A tyrosine set in a helix is the most distinctive residue of this site, a broad aromatic ring among glutamines, valines and charged side chains. The target is an integrase from Sordariomycetes fungi, possibly just one domain of it, and the binder is a nanobody.

Target sequence: MAKKHNKKLAIVRQWNQYIQDGALENWQRLLKDLGLEGEFRSKNQCRKALKKIWVNIYDFLEAVKVGKPVPRFKTEAELSHYTLRTDRVFPKKHITKGSPLANLMAHIVG

Starting nanobody: QVQLVESGGGLVQVGGSLRLSCVVSGSFNPFATMGWYRQAPGKRREMVADITWDGSTKYAGSVKGRFTISRDNAKKTSYLQMNNVKPEDTGVYYCRLKGLDVYWGQGTQVTVSS

Predicted starting complex, target first:
């Protein structure tokens, strides 16, 4: 119990460190780290691009920390099954509306 | 968009000390590894020190015990403390930011004189 709770608090801290103040340049960095090509000149363009990206947030942050390509799933169902099976679910109450994370988690029951 | 700017280079006497700084501008990935590399004339650029996001460090054997790398994520800065410098430490020192991409600074000259 304490170890699992501490892991979930740690993932929230690490995500907040990664996205910082949520400025456009941090959204653009997120898209680049996800391997998305193109020119994204507004947060709205970034949000639209994120709607079709199926990535587990724990896997994402680990890949970024070790400097490896971020694994993505082909479908929402594959992402959902993986996330629930592994219990690597980002705490829903720590997801800020309109944030990059909200767009990535829009299709995962949490 | 990401730019790295080194400072603190210059002339230092053998046995002296010098502190280099590298400030990151733009979108800073705090989980990226920060590092220092150097290049002497006619030689390849070589690793001097690395520091990971969690504070783990790695040093070239030639500088171990004399140089110390540190970082301050709030200031988006890494530091290289150079103590007991030797003539072979002369060269251009480059900071590096390595996440999924690699960024380099333009370099700062360190010259060790007797």
């Amino acid at each position: 119990m304490a170890k699992k709770h501490n892991k979930k608090l740690a993932i929230v801290r690490q995500w907040n460190q990664y996205i910082q103040d949520g400025a456009l340049e941090n959204w653009q960095r997120l898209l680049k780290d996800l391997g998305l090509e193109g020119e994204f000149r507004s947060k709205n363009q970034c949000r639209k691009a994120l709607k079709k990206i199926w990535v587990n947030i724990y896997d994402f942050l680990e890949a970024v920390k070790v400097g490896k390509p971020v694994p993505r799933f082909k479908t929402e169902a594959e992402l959902s099954h993986y996330t629930l099976r592994t219990d690597r679910v980002f705490p829903k109450k720590h997801i800020t509306k309109g944030s990059p994370l909200a767009n990535l988690m829009a299709h995962i029951v949490g | 968009q990401v730019q790295l700017v080194e400072s603190g280079g210059g002339l230092v006497q053998v046995g002296g000390s010098l502190r280099l700084s590298c400030v990151v501008s733009g979108s800073f990935n705090p989980f990226a590894t920060m590092g220092w590399y150097r290049q002497a004339p006619g030689k390849r650029r070589e690793m001097v020190a690395d520091i990971t996001w969690d504070g783990s460090t790695k040093y070239a054997g030639s500088v171990k015990g004399r140089f110390t790398i540190s970082r301050d994520n709030a200031k988006k800065t890494s530091y290289l403390q150079m103590n007991n410098v030797k003539p072979e430490d002369t060269g251009v020192y480059y900071c590096r930011l390595k996440g999924l991409d690699v960024y380099w600074g333009q370099g700062t000259q360190v010259t060790v004189s007797s």

Numbering runs sequentially along each chain, without an antibody numbering scheme. Every structure and outcome here is computed, so a prediction rather than an assay decides how each design fares.

The nanobody's CDR1 loop lies against the target's Tyr18 and the surrounding helices, CDR2 meets the target's Lys65, and CDR3 reaches its Lys32 and Asp33. All mutations are in the binder. Each design is built from and compared with the current lead, initially the starting nanobody.

## Design 1: positions 29 and 31

Mutating asparagine 29 to serine and phenylalanine 31 to valine is predicted to weaken binding greatly. In the lead, Asn29 only grazes the target, while Phe31 packs against the target's Gln14, Gln17, Tyr18, Val64 and Lys65. The mutant has no reliable pose, so its contacts are unknown. Valine may be too short to fill that space, although either mutation could be responsible.

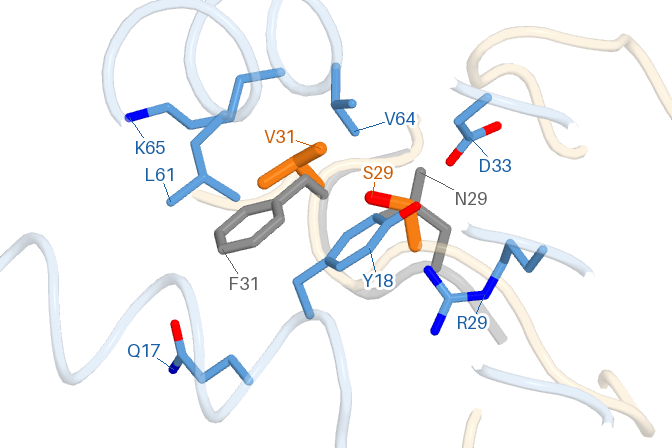
Asparagine 29 to serine and phenylalanine 31 to valine, overlaid on the lead's pose near target Tyr18 and Val64, with old side chains gray, new ones orange and target residues blue. Throughout, dashed lines are the polar contacts of just the one model drawn; only those that persist from model to model count as bonds in the text.

## Design 2: positions 28 and 31

In the presence of phenylalanine 28 to leucine and phenylalanine 31 to asparagine, predicted binding appears sharply diminished. The model cannot place this binder with confidence. Phe28 hydrogen-bonds to the target's Gln20 through its backbone, which leucine could also do. That makes the small, polar amide at 31 the likelier problem.

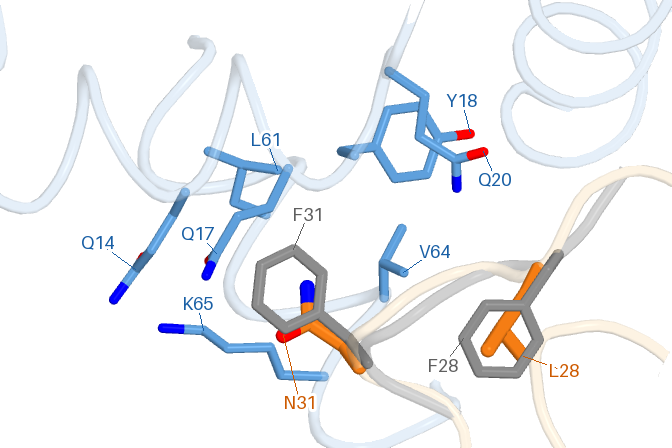
Phenylalanine 28 to leucine and phenylalanine 31 to asparagine, overlaid on the lead's pose near target Tyr18 and Gln20.

## Design 3: positions 99 and 101

Here's what glycine 99 to arginine and aspartate 101 to leucine do to this binder: they lower predicted affinity steeply. No dependable pose emerges. Leucine cannot replace the salt bridge from Asp101 to the target's Lys32, and arginine may crowd the loop where Gly99 just brushes the target's Gly67.

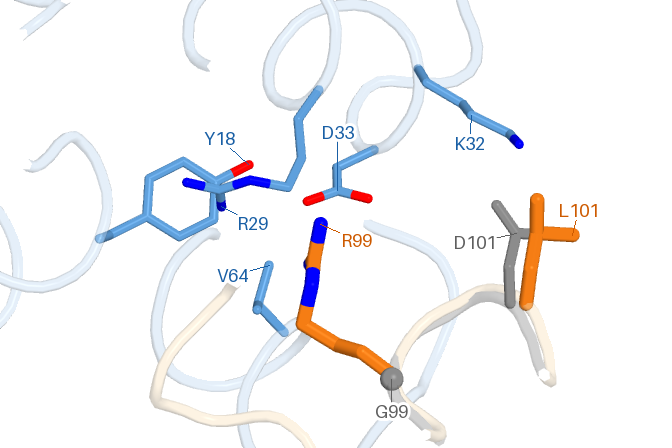
Glycine 99 to arginine and aspartate 101 to leucine, overlaid on the lead's pose near target Lys32 and Asp33.

## Design 4: positions 30 and 31

Changing proline 30 to tryptophan and phenylalanine 31 to tyrosine weakens predicted binding severely, and the placement becomes uncertain. Pro30 rests on the target's Gln17 and Tyr18, right beside Phe31. Both replacements add bulk, and losing proline also loosens the backbone, so crowding or a reshaped loop could explain the result.

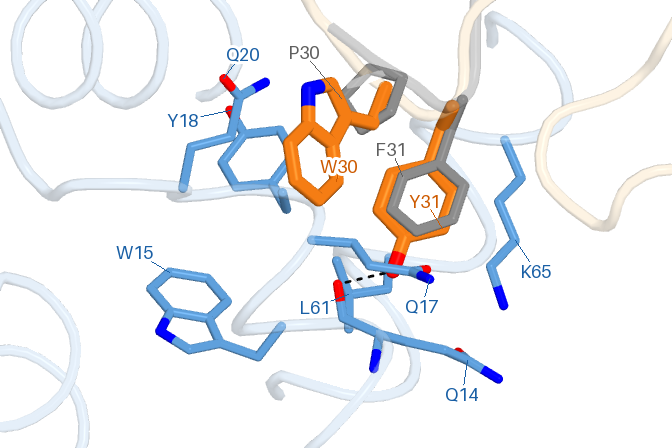
Proline 30 to tryptophan and phenylalanine 31 to tyrosine near target Gln17 and Tyr18.

## Design 5: positions 31 and 53

With phenylalanine 31 to aspartate and tryptophan 53 to leucine, modelled binding appears much diminished. The lead packs both rings against the target's Lys65, whose long hydrocarbon stem suits a flat aromatic face. The mutant gives no trustworthy pose. Besides removing both rings, it probably pays to strip water from a carboxylate at 31.

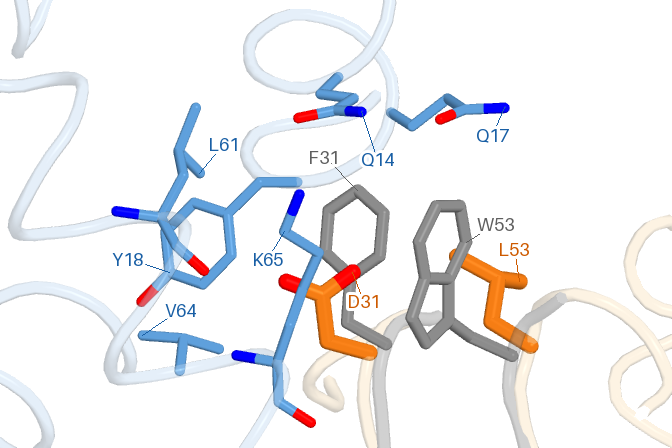
Phenylalanine 31 to aspartate and tryptophan 53 to leucine, overlaid on the lead's pose near target Tyr18 and Lys65.

## Design 6: positions 29 and 100

Here's what asparagine 29 to aspartate and leucine 100 to glutamate do: they cut expected affinity drastically. Leu100 packs against the target's Asp33, Val64, Gly67 and Lys68, and Asn29 also skims that aspartate. The new pose is unresolved, but bringing two negative charges toward an acidic residue plausibly causes repulsion.

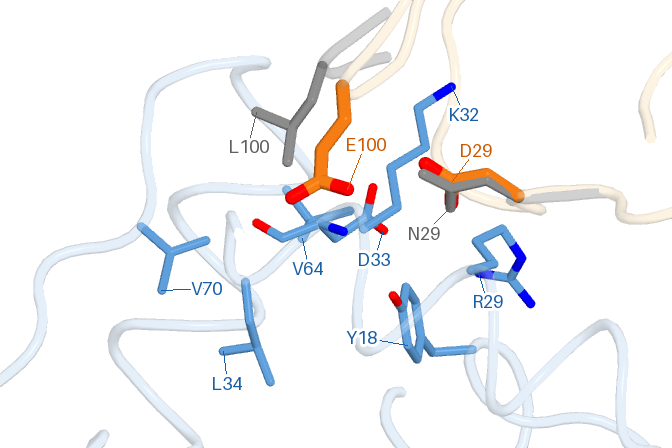
Asparagine 29 to aspartate and leucine 100 to glutamate, overlaid on the lead's pose near target Asp33 and Val64.

## Design 7: positions 26 and 53

Mutating glycine 26 to alanine and tryptophan 53 to isoleucine is predicted to weaken binding, and the model settles on no clear pose. Gly26 hardly meets the target's Glu25, though its flexibility may help CDR1 turn. Isoleucine, like leucine before it, offers the target's Lys65 no ring.

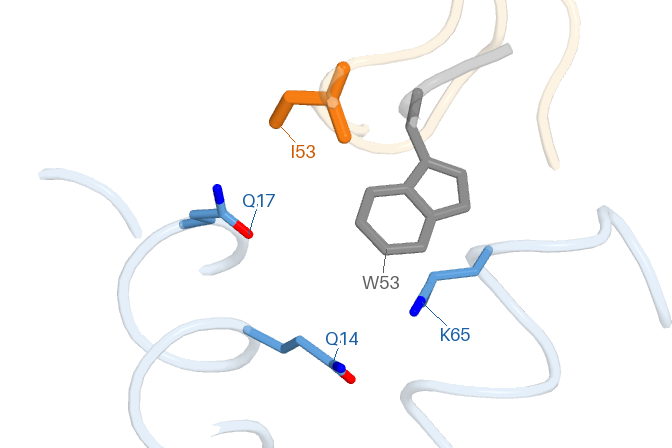
Tryptophan 53 to isoleucine near target Gln14, Gln17 and Lys65.

## Design 8: positions 27 and 103

In the presence of serine 27 to threonine and tyrosine 103 to serine, computed binding appears diminished. Ser27 hydrogen-bonds with the target's Glu25, Asn26 and Arg29, and Tyr103 with the target's Lys32. The mutant cannot be placed reliably. Both hydroxyls survive, but threonine branches close to the backbone and serine lacks tyrosine's reach, either of which could spoil the fit.

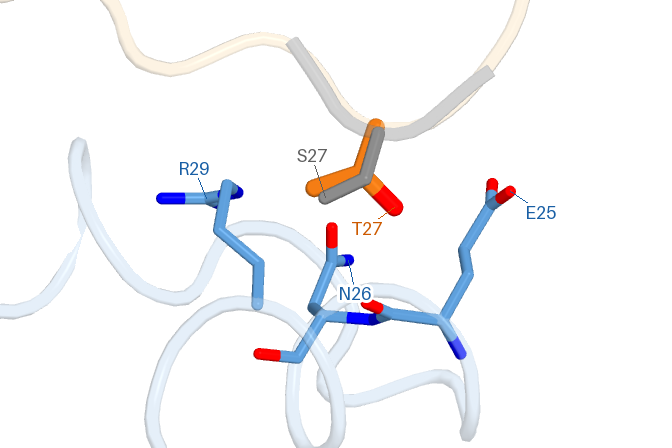
Serine 27 to threonine, overlaid on the lead's pose near target Glu25, Asn26 and Arg29.

## Design 9: positions 31 and 101

Here's what phenylalanine 31 to glutamate and aspartate 101 to tyrosine do: they lower predicted affinity a great deal. The pose is again uncertain. The pair probably mismatches both sites, putting a charge where a ring packs on the target's Tyr18 and removing the charge that pairs with its Lys32.

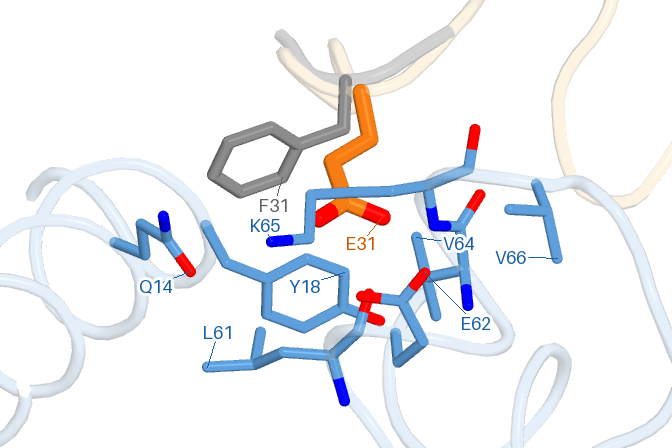
Phenylalanine 31 to glutamate, overlaid on the lead's pose near target Tyr18, Val64 and Lys65.

## Design 10: positions 54 and 100

Changing aspartate 54 to glutamate and leucine 100 to methionine is predicted to improve binding. Position 54 makes no steady contact before or after, while Met100 keeps leucine's packing on the target's Asp33, Val64, Gly67 and Lys68. Elsewhere, the binder's Asn29 gains a hydrogen bond to the backbone of target Val64, and Ser27 stops packing on target Arg29.

Flexible, unbranched methionine may let the loops settle more comfortably, but the contacts cannot assign the credit. Both mutations carry forward in the new lead.

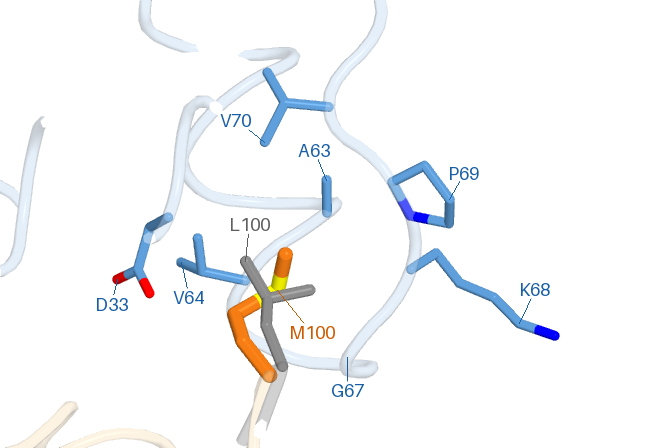
Leucine 100 to methionine near target Asp33, Val64, Gly67 and Lys68.

## Design 11: positions 28 and 99

With phenylalanine 28 to tryptophan and glycine 99 to threonine, predicted binding appears diminished. Phe28 only brushes the target's Gln20 and Arg29 in the current lead, whereas Trp28 hydrogen-bonds to both through its backbone. Thr99, like glycine, scarcely reaches the target's Gly67, and Tyr103 regains a hydrogen bond to target Lys32.

However, Asn29 loses its bond to target Val64 and Phe31 its packing on target Gln17. These central contacts may be worth more than the ones gained.

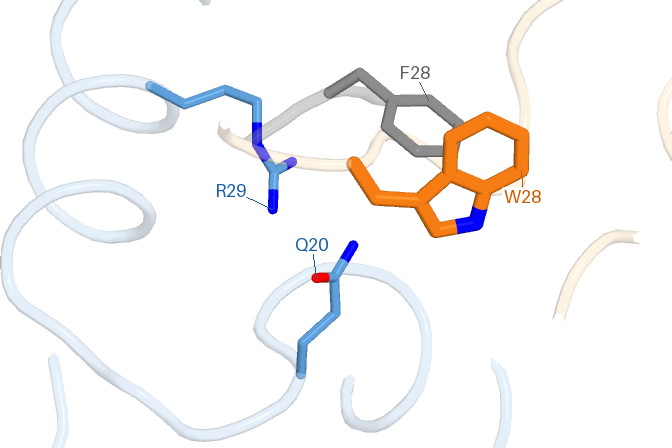
Phenylalanine 28 to tryptophan near target Gln20 and Arg29.

## Design 12: positions 29 and 30

Here's what asparagine 29 to phenylalanine and proline 30 to serine do: they reduce modelled affinity sharply, leaving no credible pose. A phenyl ring cannot make Asn29's hydrogen bond to the backbone of target Val64. Serine likely gives up both proline's rigidity and its packing on target Gln17 and Tyr18.

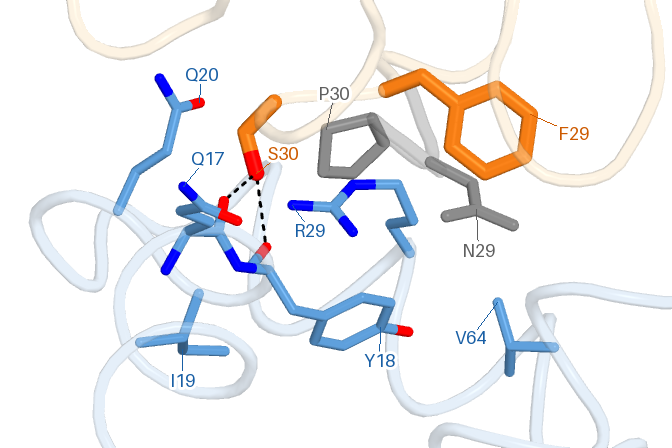
Asparagine 29 to phenylalanine and proline 30 to serine near target Gln17, Tyr18 and Val64.

## Design 13: positions 30 and 31

Mutating proline 30 to asparagine and phenylalanine 31 to serine greatly weakens predicted binding. Both original residues cover the target's Gln17 and Tyr18 with nonpolar surface. The mutant's placement is unclear, but small polar side chains would probably prefer water to that patch.

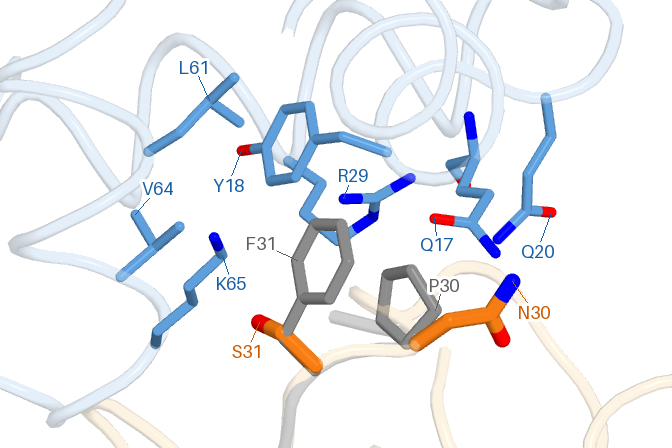
Proline 30 to asparagine and phenylalanine 31 to serine, overlaid on the lead's pose near target Gln17 and Tyr18.

## Design 14: positions 100 and 101

In the presence of methionine 100 to arginine and aspartate 101 to glutamate, expected binding appears strongly diminished. Glu101 preserves the salt bridge to the target's Lys32, and Arg100 forms a new one with its Asp33. Arginine still packs on target Gly67, but methionine's packing on Val64 and Lys68 disappears, as does Phe31's on target Gln17. An exposed salt bridge competes with water and may be poor payment for lost nonpolar contact.

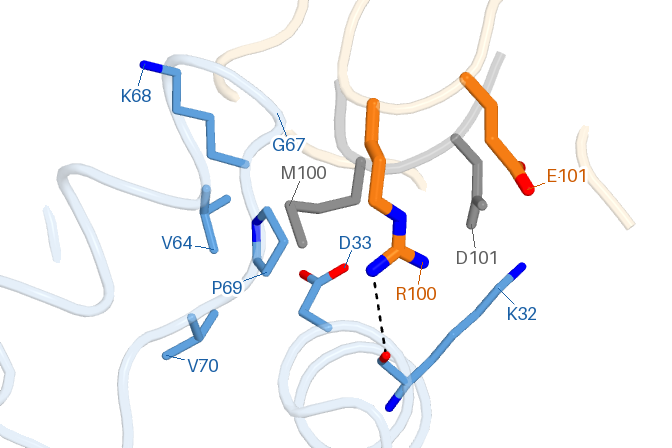
Methionine 100 to arginine and aspartate 101 to glutamate near target Lys32, Asp33 and Val64.

## Design 15: positions 28 and 29

Here's what phenylalanine 28 to serine and asparagine 29 to tyrosine do: they lower computed affinity drastically, and no firm pose results. Phe28 makes little contact, so suspicion falls mainly on position 29. Tyrosine can donate a hydrogen bond, but its hydroxyl probably sits too far out to replace asparagine's link to target Val64.

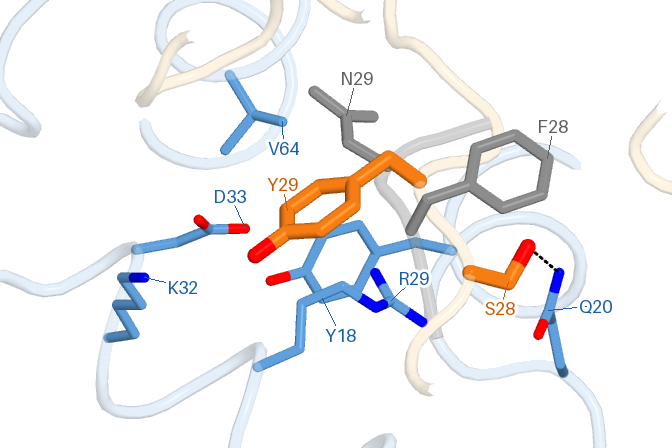
Phenylalanine 28 to serine and asparagine 29 to tyrosine near target Gln20, Arg29 and Val64.

## Design 16: positions 28 and 31

Changing phenylalanine 28 to tyrosine and phenylalanine 31 to aspartate is predicted to weaken binding severely. The model finds no convincing placement. An added hydroxyl at lightly engaged position 28 seems a modest change beside a charge where Phe31 packs on the target's Gln14, Gln17, Tyr18 and Lys65.

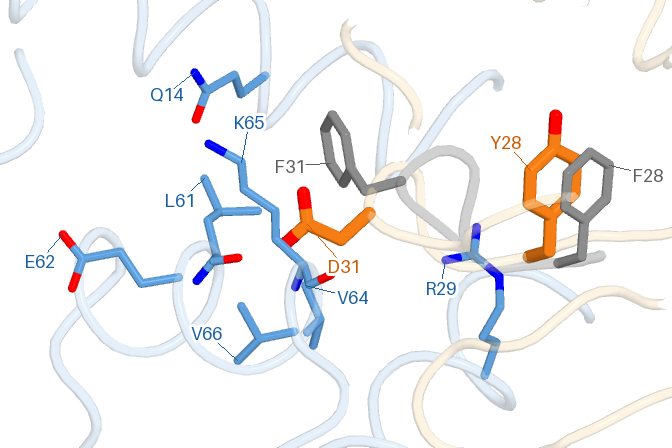
Phenylalanine 28 to tyrosine and phenylalanine 31 to aspartate, overlaid on the lead's pose near target Gln14, Arg29 and Lys65.

## Design 17: positions 28 and 31

With phenylalanine 28 to leucine and phenylalanine 31 to leucine, predicted binding appears enhanced. Leu28 restores the backbone hydrogen bond to the target's Gln20. Leu31 keeps packing on target Gln14 and Gln17 but gives up Tyr18 and Lys65. The binder's Asn29 now packs on target Tyr18 and Arg29, while Pro30 leaves Tyr18. Ser27 trades hydrogen bonds with target Asn26 and Arg29 for one from its backbone to Arg29.

The smaller nonpolar side chains seem to let CDR1 reseat. Design 2 also has Leu28, which suggests that leucine suits position 31 far better than asparagine does, although the parent designs differ. Both leucines carry forward in the new lead.

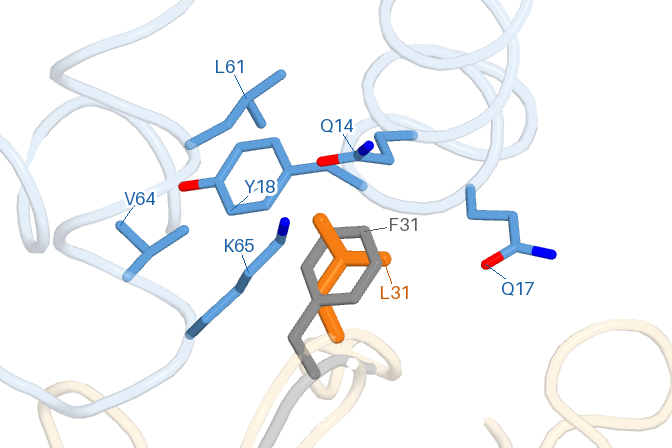
Phenylalanine 31 to leucine near target Gln14, Gln17 and Tyr18.

## Design 18: positions 27 and 53

Here's what serine 27 to asparagine and tryptophan 53 to tyrosine do: they raise predicted affinity. Asn27 retains serine's packing on the target's Glu25 and its backbone bond to target Arg29. Tyr53 keeps the current lead's tryptophan contacts with target Gln14 and Lys65, and adds both packing and a hydrogen bond to Gln17. The binder's Asn73 loses a backbone bond to that same glutamine.

A ring with a polar tip plausibly suits this mix of lysine stem and amides, though neither mutation is tested alone. Both are kept.

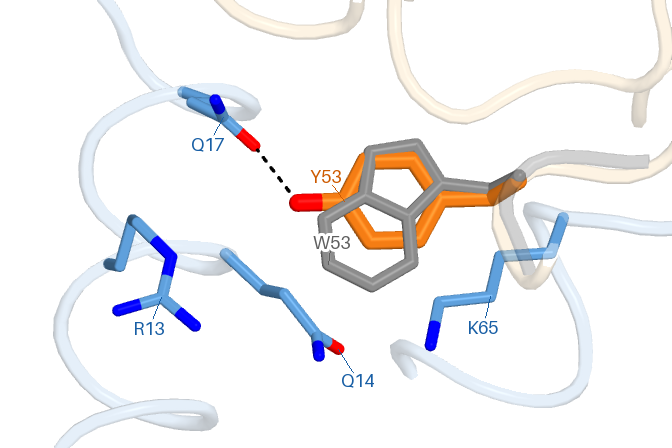
Tryptophan 53 to tyrosine near target Gln14, Gln17 and Lys65.

## What this target wants

Design 18 is the best overall, with a confidently modelled interface and far better predicted binding than the start. It carries Asn27, Leu28, Leu31, Tyr53, Glu54 and Met100.

Final nanobody: QVQLVESGGGLVQVGGSLRLSCVVSGNLNPLATMGWYRQAPGKRREMVADITYEGSTKYAGSVKGRFTISRDNAKKTSYLQMNNVKPEDTGVYYCRLKGMDVYWGQGTQVTVSS

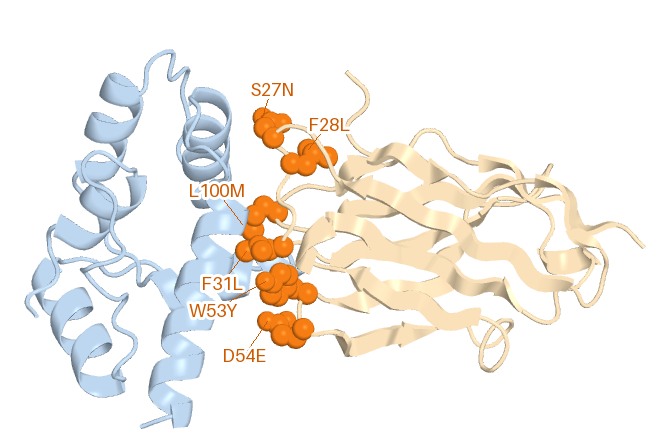
The whole final complex, with the target pale blue, the binder pale orange and side chains that differ from the start as orange spheres.

Because mutations come in pairs, preferences at single positions are inferences. In CDR1, the predictions favor a substantial nonpolar side chain at 31, with leucine packing on the target's Gln14, Gln17 and Tyr18 in the final model. They favor keeping Pro30, and keeping Asn29 to bond with the backbone of target Val64. Positions 27 and 28 hydrogen-bond through their backbones, and asparagine and leucine serve well there.

Around the target's Lys65, the predictions favor an aromatic residue at 53, especially tyrosine. In the final model, Glu54 forms a salt bridge with that lysine and the binder's Thr33 bonds to its backbone. In CDR3, Lys98 bonds to the backbone of target Val66. Position 100 wants a flexible nonpolar side chain, and 101 an aspartate to pair with target Lys32, despite the like charge of target Asp33 nearby.

The predictions argue against polar or charged residues, or a short valine, at 31, rings at 29, aliphatic residues at 53, charge at 100, loss of the acid at 101, and added bulk at Gly99. Above all, they favor preserving the central packing over trading it for extra polar contacts.